# Reshaping a minibinder against dehydrogenase/reductase SDR family member 6

The target is dehydrogenase/reductase SDR family member 6, an enzyme of the short-chain dehydrogenase/reductase family. Its site combines a β-strand, largely hydrophobic helical surfaces beside it, and a more polar patch bearing arginines.

Target sequence: MNLNVRSMYLMIRTFLPKMLKQKSGNIINMSSVASSIKGVVNRCVYSTSKAAVIGLTKSVAADFIEQGIRCNCICPGTVDTPSLRERIQARPDPEQALQDFLDRQKTGRMATAEEVAHLFVYLASDESAYVTGNELIIDGGWSL

Starting minibinder, 75 residues: MKKKQKKKLLKVLKEFLDPYDGDNDVTITVVPPNEDDKLQIIIDDDYEEDDEIIEILATIDDDGDVFIKKYIEKK

Predicted structure:
């Protein structure tokens, strides 16, 4: 928990002097819907850590916007990845576990890794120049 | 960012999302580099709760070439 947010802060501190010298920087952190966005059962430590990422994101954006730095975070719901598939298959009832994950999203499906990656590409590009200090939800309606 | 660079960044990001399973703390930070590189992607994967933090630094230059470095730090 503490290490995720601490590591992210330390990495930002490492690169921030260079960004300030250039008067240019674009930081995109990964948070989660399981955070300050939505209470999720049995995720206390994880959700606290991910809520801290949102706070960190907004603070960096506010402190350095005048120096040309943007800072945003992405808040996925459930993402269909090889690691998640392995975790599902390790459950006592993998078919029920998969259905439980699908049922979270109002769309009835998980996001693809590509869908989340497209949001990262948008935020990294000049097309999103007016977007900063934001927690951008991509969750198939889970948090609705 | 050029269309060719966007496609290469998309491929890199998809690969780095593979460890994400909802219970781990895979963290992806994209930081613009100094004048030598255009974009840096920092991935921090420390959910495993060991005494090491694994950080992956990927940069994409103006030509769209990707450079990856892996850093291992003790907690």

Nothing here has been tested in an assay: the structures and all effects on binding are a model's predictions.

The binder's first helix lays leucines against the target helix spanning Ala113 to Ala124. The following loop passes target Tyr46, Ser83 and Arg87, and the binder's first strand runs alongside the target strand containing Ile28. Its second and third strands face target Ser7, Met11 and Phe15. Each mutant is built from and compared with the reference, the best design so far, which is initially the starting sequence.

## 1. Pro33Thr and Glu35Tyr

Both replacements lie in the loop after the binder's first strand. The Pro33 backbone hydrogen-bonds to target Gln22, while Glu35 has no lasting partner. The mutant ranks about level with the reference and is not kept. Both new residues only graze Gln22, and elsewhere binder Asp21 loses its salt bridge to target Arg87, suggesting that neither lost bond is essential.

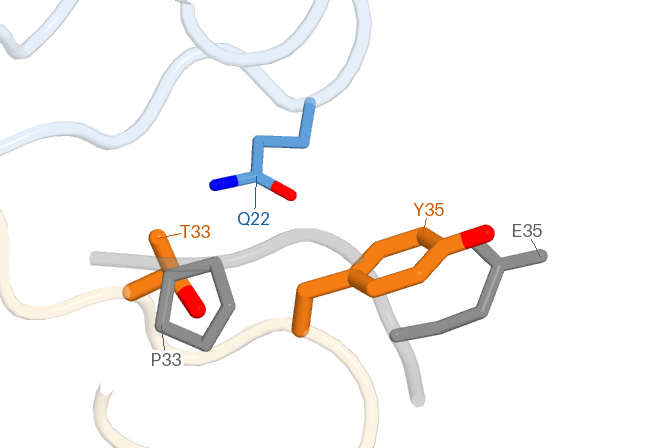
Pro33Thr and Glu35Tyr near target Gln22, with old side chains in gray, new ones in orange and target residues in blue. Only one of the repeated predictions is pictured each time, with dashes for its possible hydrogen bonds; the discussion ignores those that don't recur across predictions.

## 2. Asp21Ile

Binder Asp21, in the loop after the helix, rests against target Ser83 and Leu84 and pairs with Arg87. Isoleucine is predicted to impair binding, so aspartate stays. The mutant cannot be placed reliably on the target, leaving its contacts unknown. A branched hydrocarbon may be a poor match for this partly polar patch.

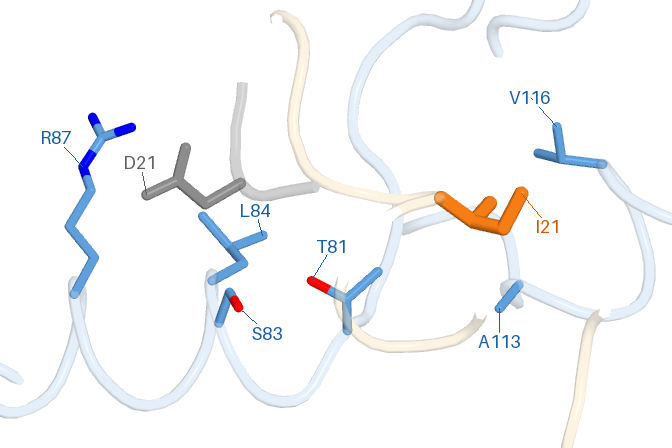
Asp21Ile laid onto the reference pose, with target Thr81, Ser83, Leu84 and Arg87.

## 3. Asp23Glu

In the same loop, binder Asp23 forms salt bridges with target Arg43 and Arg87. Lengthening it leaves the prediction essentially unchanged, and the reference stands. Glutamate retains both bridges and lies against both arginines, which are probably flexible enough to accommodate either acid.

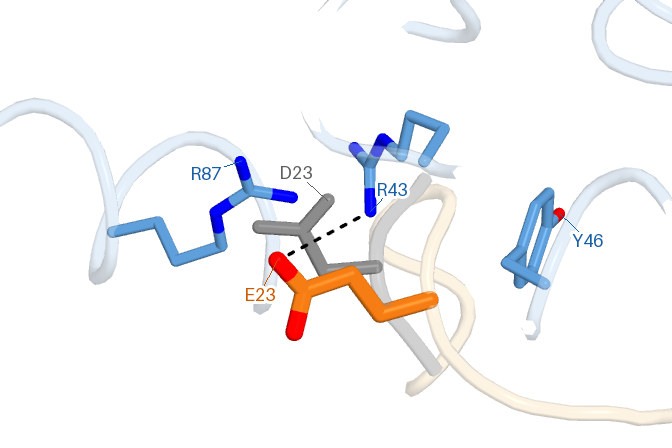
Asp23Glu with target Arg43, Tyr46 and Arg87.

## 4. Asp18Glu and Ile28Val

At the end of the binder helix, Asp18 touches target Pro82 and bonds through its backbone to Ser83. Binder Ile28, in the first strand, meets target Met30 and Phe120. The pair comes out even and is set aside. Glu18 keeps the same contacts, as expected for bonds made by the backbone. The smaller Val28 loses Met30 but retains Phe120 and makes a backbone hydrogen bond with the target's own Ile28.

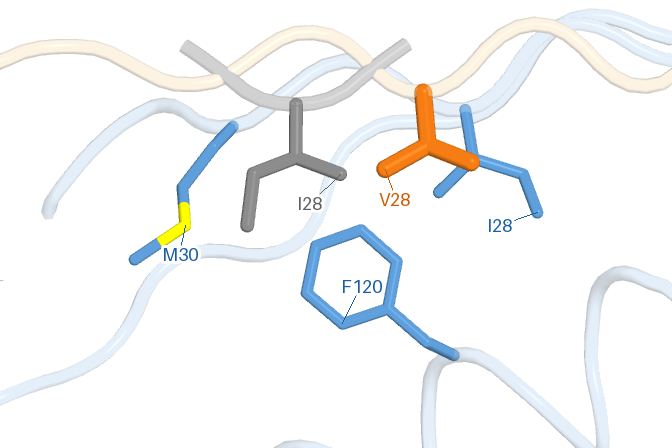
Binder Ile28Val with target Ile28, Met30 and Phe120.

## 5. Pro19Val and Asp46Asn

Binder Pro19, just past the helix, bonds through its backbone to target Ser83, and Asp46 in the second strand bonds to the backbone of target Asn4. The ranking hardly moves, so neither replacement is adopted. Val19 has no persistent contact, and Asn46 sits against target Ser7. New contacts from the binder's first strand to target Asn29 and Met19 may offset the looser loop.

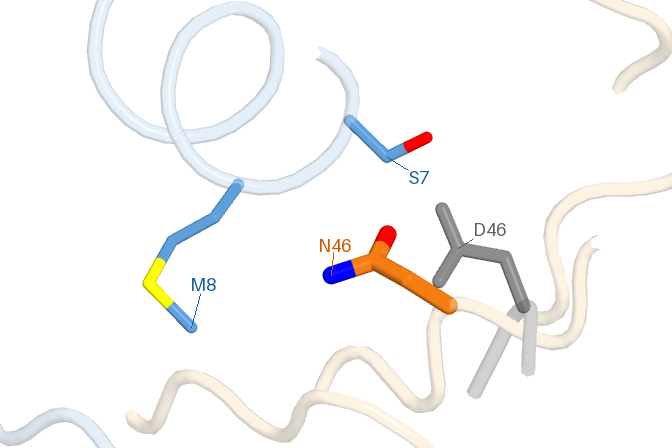
Asp46Asn near target Ser7 and Met8, with the old binder laid onto the new pose.

## 6. Tyr20Phe, Asp21Asn and Asp25Leu

In the binder loop, Tyr20 lies against target Met30 and Val79, Asp21 pairs with target Arg87, and Asp25 touches target Asn4. This mutant comes out behind in the prediction and is dropped. No dependable arrangement of the complex emerges. Removing a hydroxyl and two negative charges may unsettle the loop near the target's arginines, but no single replacement can be blamed.

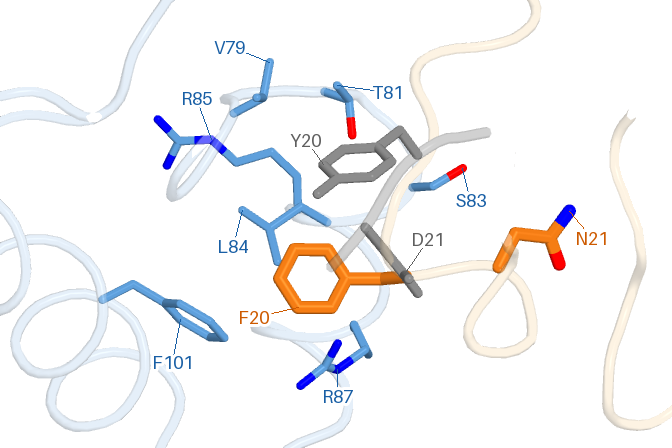
Tyr20Phe and Asp21Asn laid onto the reference pose, with target Val79, Thr81, Ser83, Leu84 and Arg87.

## 7. Thr27His

Thr27, in the binder's first strand, contacts target Met8. Histidine ranks about the same, and threonine remains. The ring keeps Met8 and also reaches target Asn4, while binder Pro19 loses its bond to target Ser83. There seems to be room here for a larger side chain, with little reward for filling it.

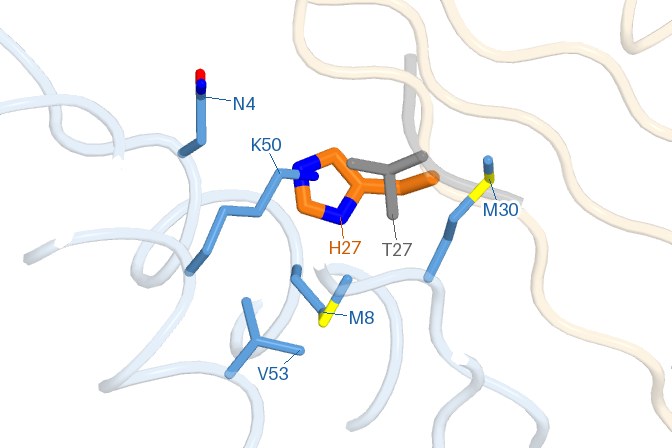
Thr27His with target Asn4, Met8, Met30, Lys50 and Val53.

## 8. Glu55Gln

Binder Glu55 leans on target Met11 from the third strand. Swapping its acid for an amide makes no appreciable difference to predicted binding, and the reference holds. Gln55 only brushes Met11, so the original contact and charge probably contribute little on balance.

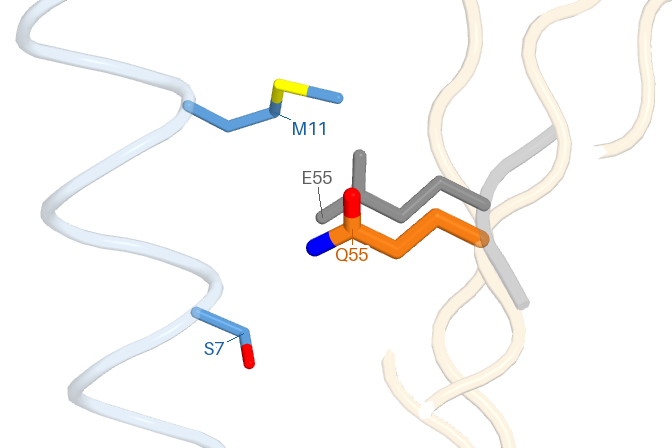
Glu55Gln with target Ser7 and Met11.

## 9. Asp23Glu and Ile28Leu

Binder Asp23 bridges target Arg43 and Arg87, while binder Ile28 touches target Met30 and Phe120. The outcome is a near tie, and nothing is carried forward. Glu23 lies against both arginines but now pairs only with Arg87, and Leu28 retains only Phe120. Since valine also kept that contact, position 28 appears to accept several aliphatic shapes.

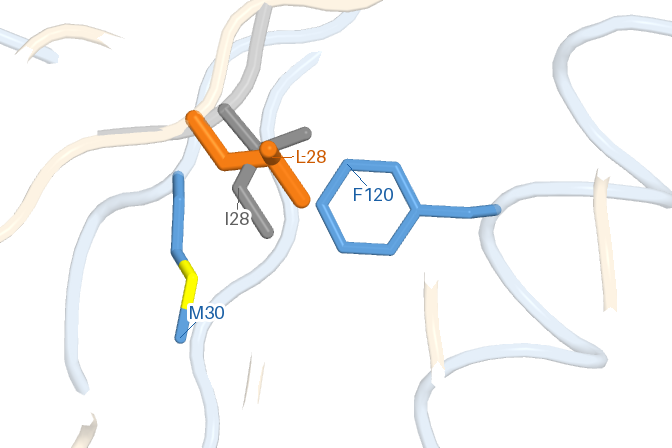
Binder Ile28Leu with target Met30 and Phe120.

## 10. Pro32Glu and Glu35Ser

Pro32 ends the binder's first strand against target Met19, Gly25 and Asn26, whereas binder Glu35 has no regular contact. The mutant finishes level with the reference, which stays. Ser35 remains unengaged, but Glu32 trades proline's contacts for a backbone hydrogen bond with Asn26. Unlike proline, glutamate has a backbone NH available for strand pairing, and the gain and loss may roughly cancel.

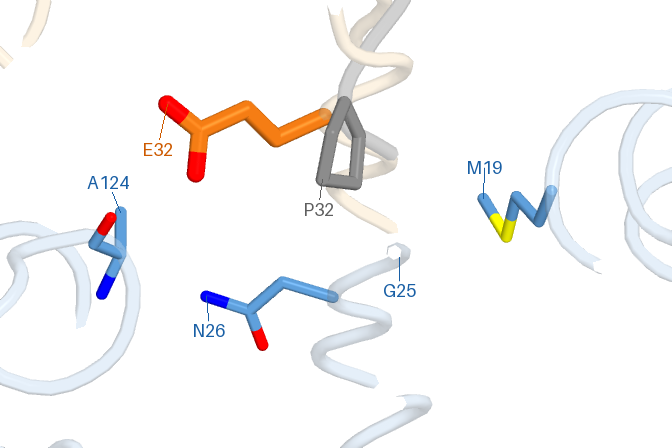
Pro32Glu with target Met19, Gly25, Asn26 and Ala124.

## 11. Leu13Met and Gly22Pro

Leu13 in the binder helix sits against target Ala117 and Phe120, and the backbone of loop residue Gly22 bonds to target Tyr46. Together the replacements rank lower and are discarded. The binder's placement becomes too uncertain to read contacts. Proline may forbid a turn that glycine allows, or methionine may fit the helical surface less well; this mutant cannot separate the two.

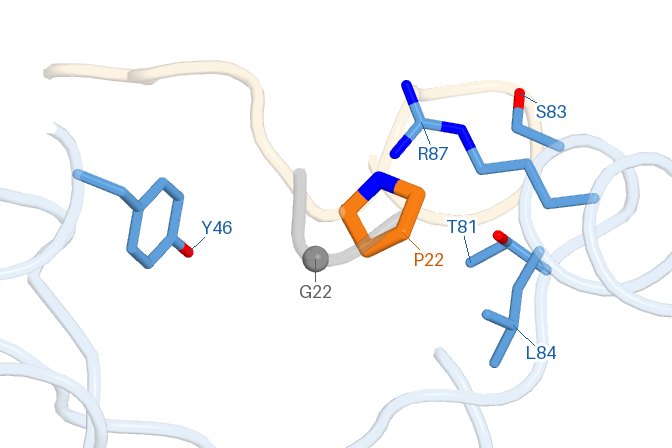
Gly22Pro with target Tyr46, Thr81, Ser83, Leu84 and Arg87.

## 12. Asp21Val

Valine takes the place of binder Asp21 beside target Ser83, Leu84 and Arg87. The prediction puts it behind, so the reference is unchanged. As with isoleucine, the complex has no trustworthy geometry. Both residues are nonpolar and branch close to the backbone, so either lost polarity or a distorted loop could be responsible. The salt bridge alone is an unlikely explanation, since mutant 1 loses it without penalty.

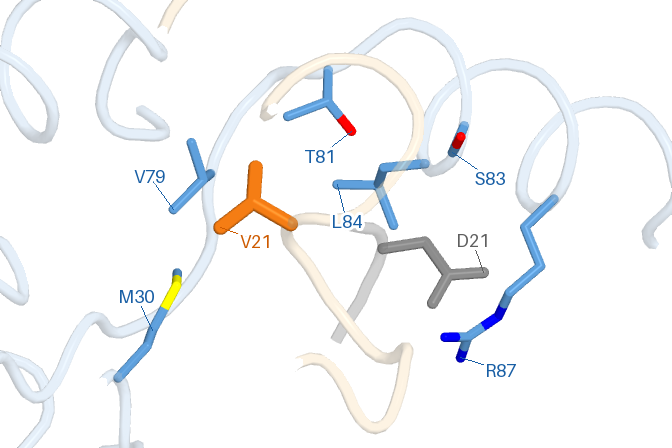
Asp21Val laid onto the reference pose, with target Thr81, Ser83, Leu84 and Arg87.

## 13. Asp25Leu and Pro32Ser

Binder Asp25 touches target Asn4 just before the first strand, and Pro32 meets target Met19, Gly25 and Asn26 at its far end. The pair is predicted to improve binding and becomes the reference.

Leu25 settles against target Tyr46, whose ring offers a suitable nonpolar surface, and Ser32 pairs its backbone with that of Asn26. The backbone of binder Val26 gains a bond to target Lys50, while binder Asp21 gives up its salt bridge. Mutant 10 makes both of these hydrogen bonds without advancing, which hints at a role for leucine, although neither replacement is tested alone. Leu25 is also present in mutant 6, where its companions may mask any benefit.

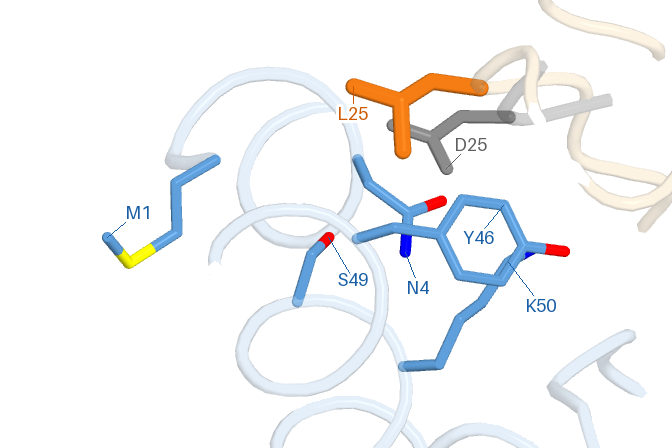
Asp25Leu with target Asn4, Tyr46, Ser49 and Lys50.

## 14. Asp18Lys, Asn34Lys and Glu55Arg

In the new reference, binder Asp18 contacts target Pro82 and Ser83, loop residue Asn34 touches target Ser24, and Glu55 just reaches target Ser7. The mutant comes out ahead in the prediction, and all three replacements are carried forward.

Lys18 keeps its predecessor's contacts and adds a backbone bond to Ser83, Lys34 stays on Ser24, and Arg55 lies against target Met11. Long basic side chains offer hydrocarbon stems for such contacts, and together these make the binder markedly more positive. Either feature could help, but no new salt bridge appears and the credit cannot be divided.

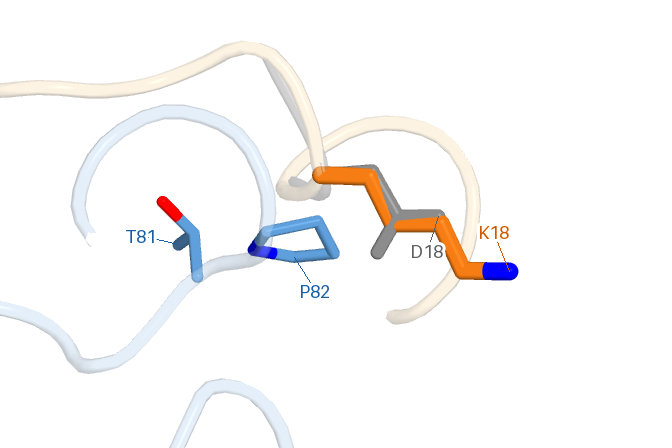
Asp18Lys with target Thr81 and Pro82.

## 15. Leu9Phe and Leu25Tyr

Two binder leucines become aromatic: Leu9 in the helix, which touches target Val121, and Leu25, which touches target Tyr46. The result ranks lower, so both leucines stay. Phe9 additionally reaches target Ala124 and Tyr25 reaches target Asn4, but the hydrogen bond from binder Tyr20 to Tyr46 gives way to one from the Gly22 backbone. The extra bulk may disturb the fit even as it touches more of the target.

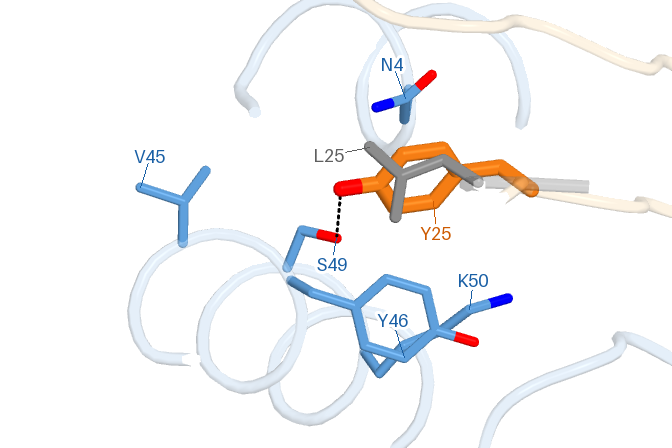
Leu25Tyr with target Asn4, Val45, Tyr46, Ser49 and Lys50.

## 16. Leu17His and Val31Thr

Leu17 in the binder helix nestles among target Met30, Ala113 and Val116, while Val31 in the first strand meets target Phe15 and Met19. These replacements are predicted to impair binding and are not retained. His17 leaves its hydrophobic partners for target Pro82, and Thr31 loses Phe15. Binder Tyr20 takes up contacts with Ala113 and Val116, and backbone bonds to target Ser83 break. Polar groups probably suit these greasy surfaces poorly, though the share of each replacement is unknown.

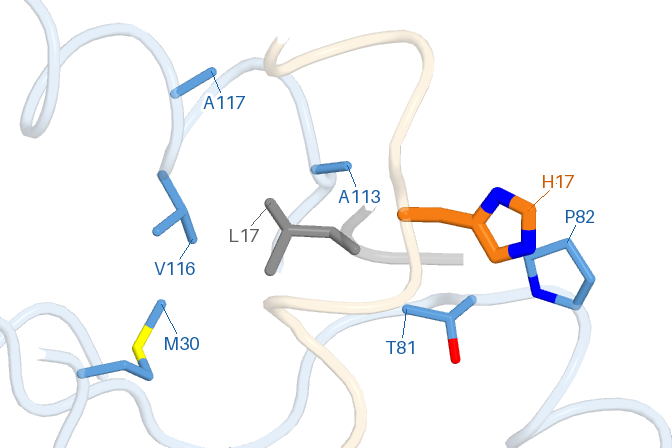
Leu17His with target Met30, Pro82, Ala113, Val116 and Ala117.

## 17. Pro19Leu and Leu57Ala

Binder Pro19 bonds through its backbone to target Ser83, and Leu57 in the third strand skims target Phe15. Predicted binding holds steady, as does the reference. Leu19 preserves the backbone bond, and Ala57 makes no sustained contact. Neither original side chain seems to bear much of the interface.

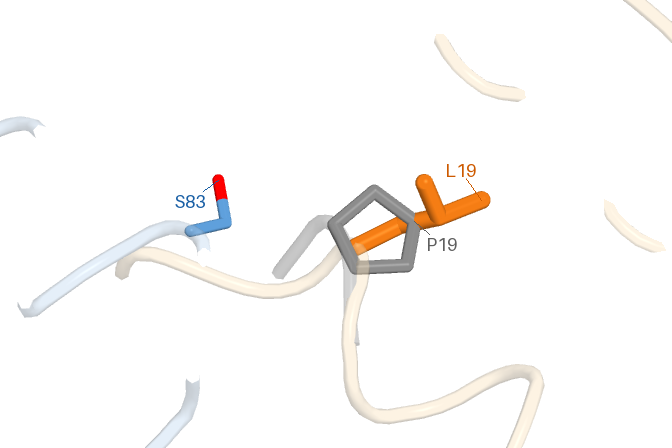
Pro19Leu with target Ser83.

## 18. Asp44Gln

Asp44, in the binder's second strand, hydrogen-bonds to target Ser7. With glutamine there, the mutant comes out far ahead in the prediction and becomes the reference.

Gln44 itself has no stable contact with the target. Elsewhere, binder Leu17 gains target Ala117, binder Thr29 gains target Met11, and the Pro33 backbone bonds to target Gln22. Salt bridges from binder Asp23 and Asp36 to target Arg87 and Lys18, respectively, disappear. These shifts do not readily explain so large a gain. Removing a charge near a hydrophobic helix may let the sheet settle differently, and glutamine generally suits a strand better than aspartate does.

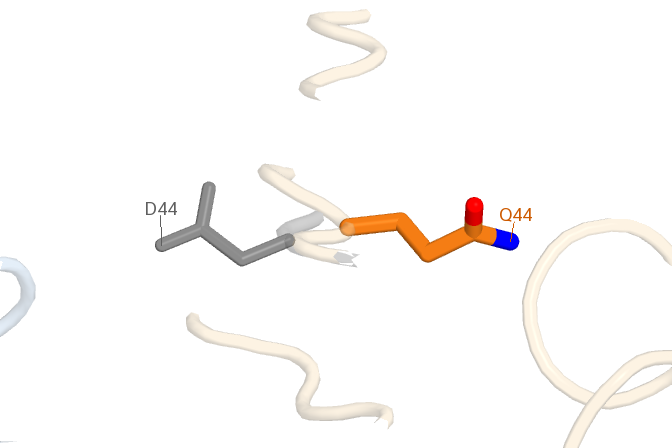
Asp44Gln with the old binder laid onto the new pose and no target residue near enough to be drawn.

## What the predictions favor

The best design is mutant 18, which ranks far higher than the start and carries Asp18Lys, Asp25Leu, Pro32Ser, Asn34Lys, Asp44Gln and Glu55Arg.

Final sequence: MKKKQKKKLLKVLKEFLKPYDGDNLVTITVVSPKEDDKLQIIIQDDYEEDDEIIRILATIDDDGDVFIKKYIEKK

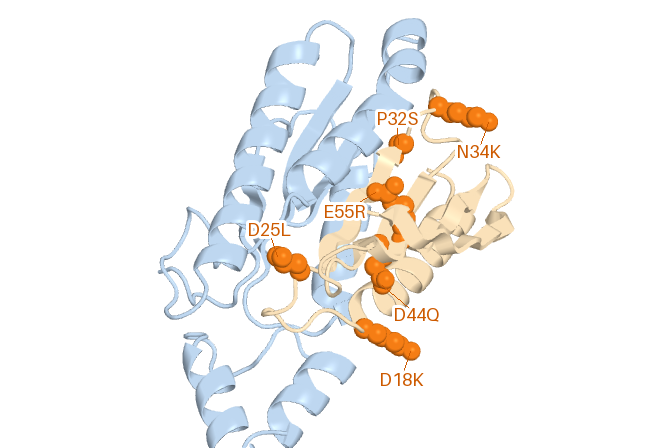
The final complex, with the target in pale blue, the binder in pale orange and side chains that differ from the start as orange spheres.

The final interface is confidently modelled and has a hydrophobic core. Binder leucines 9, 10, 13 and 17 cover the target helix from Ala113 to Val121, flanked by binder Lys6 and Lys14, which pair with target Glu127 and Glu114. Binder positions 28, 30 and 32 form backbone hydrogen bonds with target Met30, Ile28 and Asn26. Along this strand, the predictions favor aliphatic side chains at 28 and 30 against target Phe120, and at 31 against target Phe15 and Met19.

In the binder loop, they favor keeping Tyr20, Asp21 and Gly22, with either acid at 23 facing the target's arginines. Leucine at 25, against target Tyr46, is favored together with serine at 32, and basic residues at 18, 34 and 55 are favored as a group. Glutamine at 44 gives the largest predicted gain, apparently indirectly. Binder positions 19, 27, 33, 35 and 57 tolerate the replacements tried.

The clearest thing to avoid is a branched hydrophobic residue at binder position 21. On the evidence of paired replacements, the predictions also disfavor polar residues at 17 and 31, aromatic rings at 9 and 25, and methionine at 13 combined with proline at 22.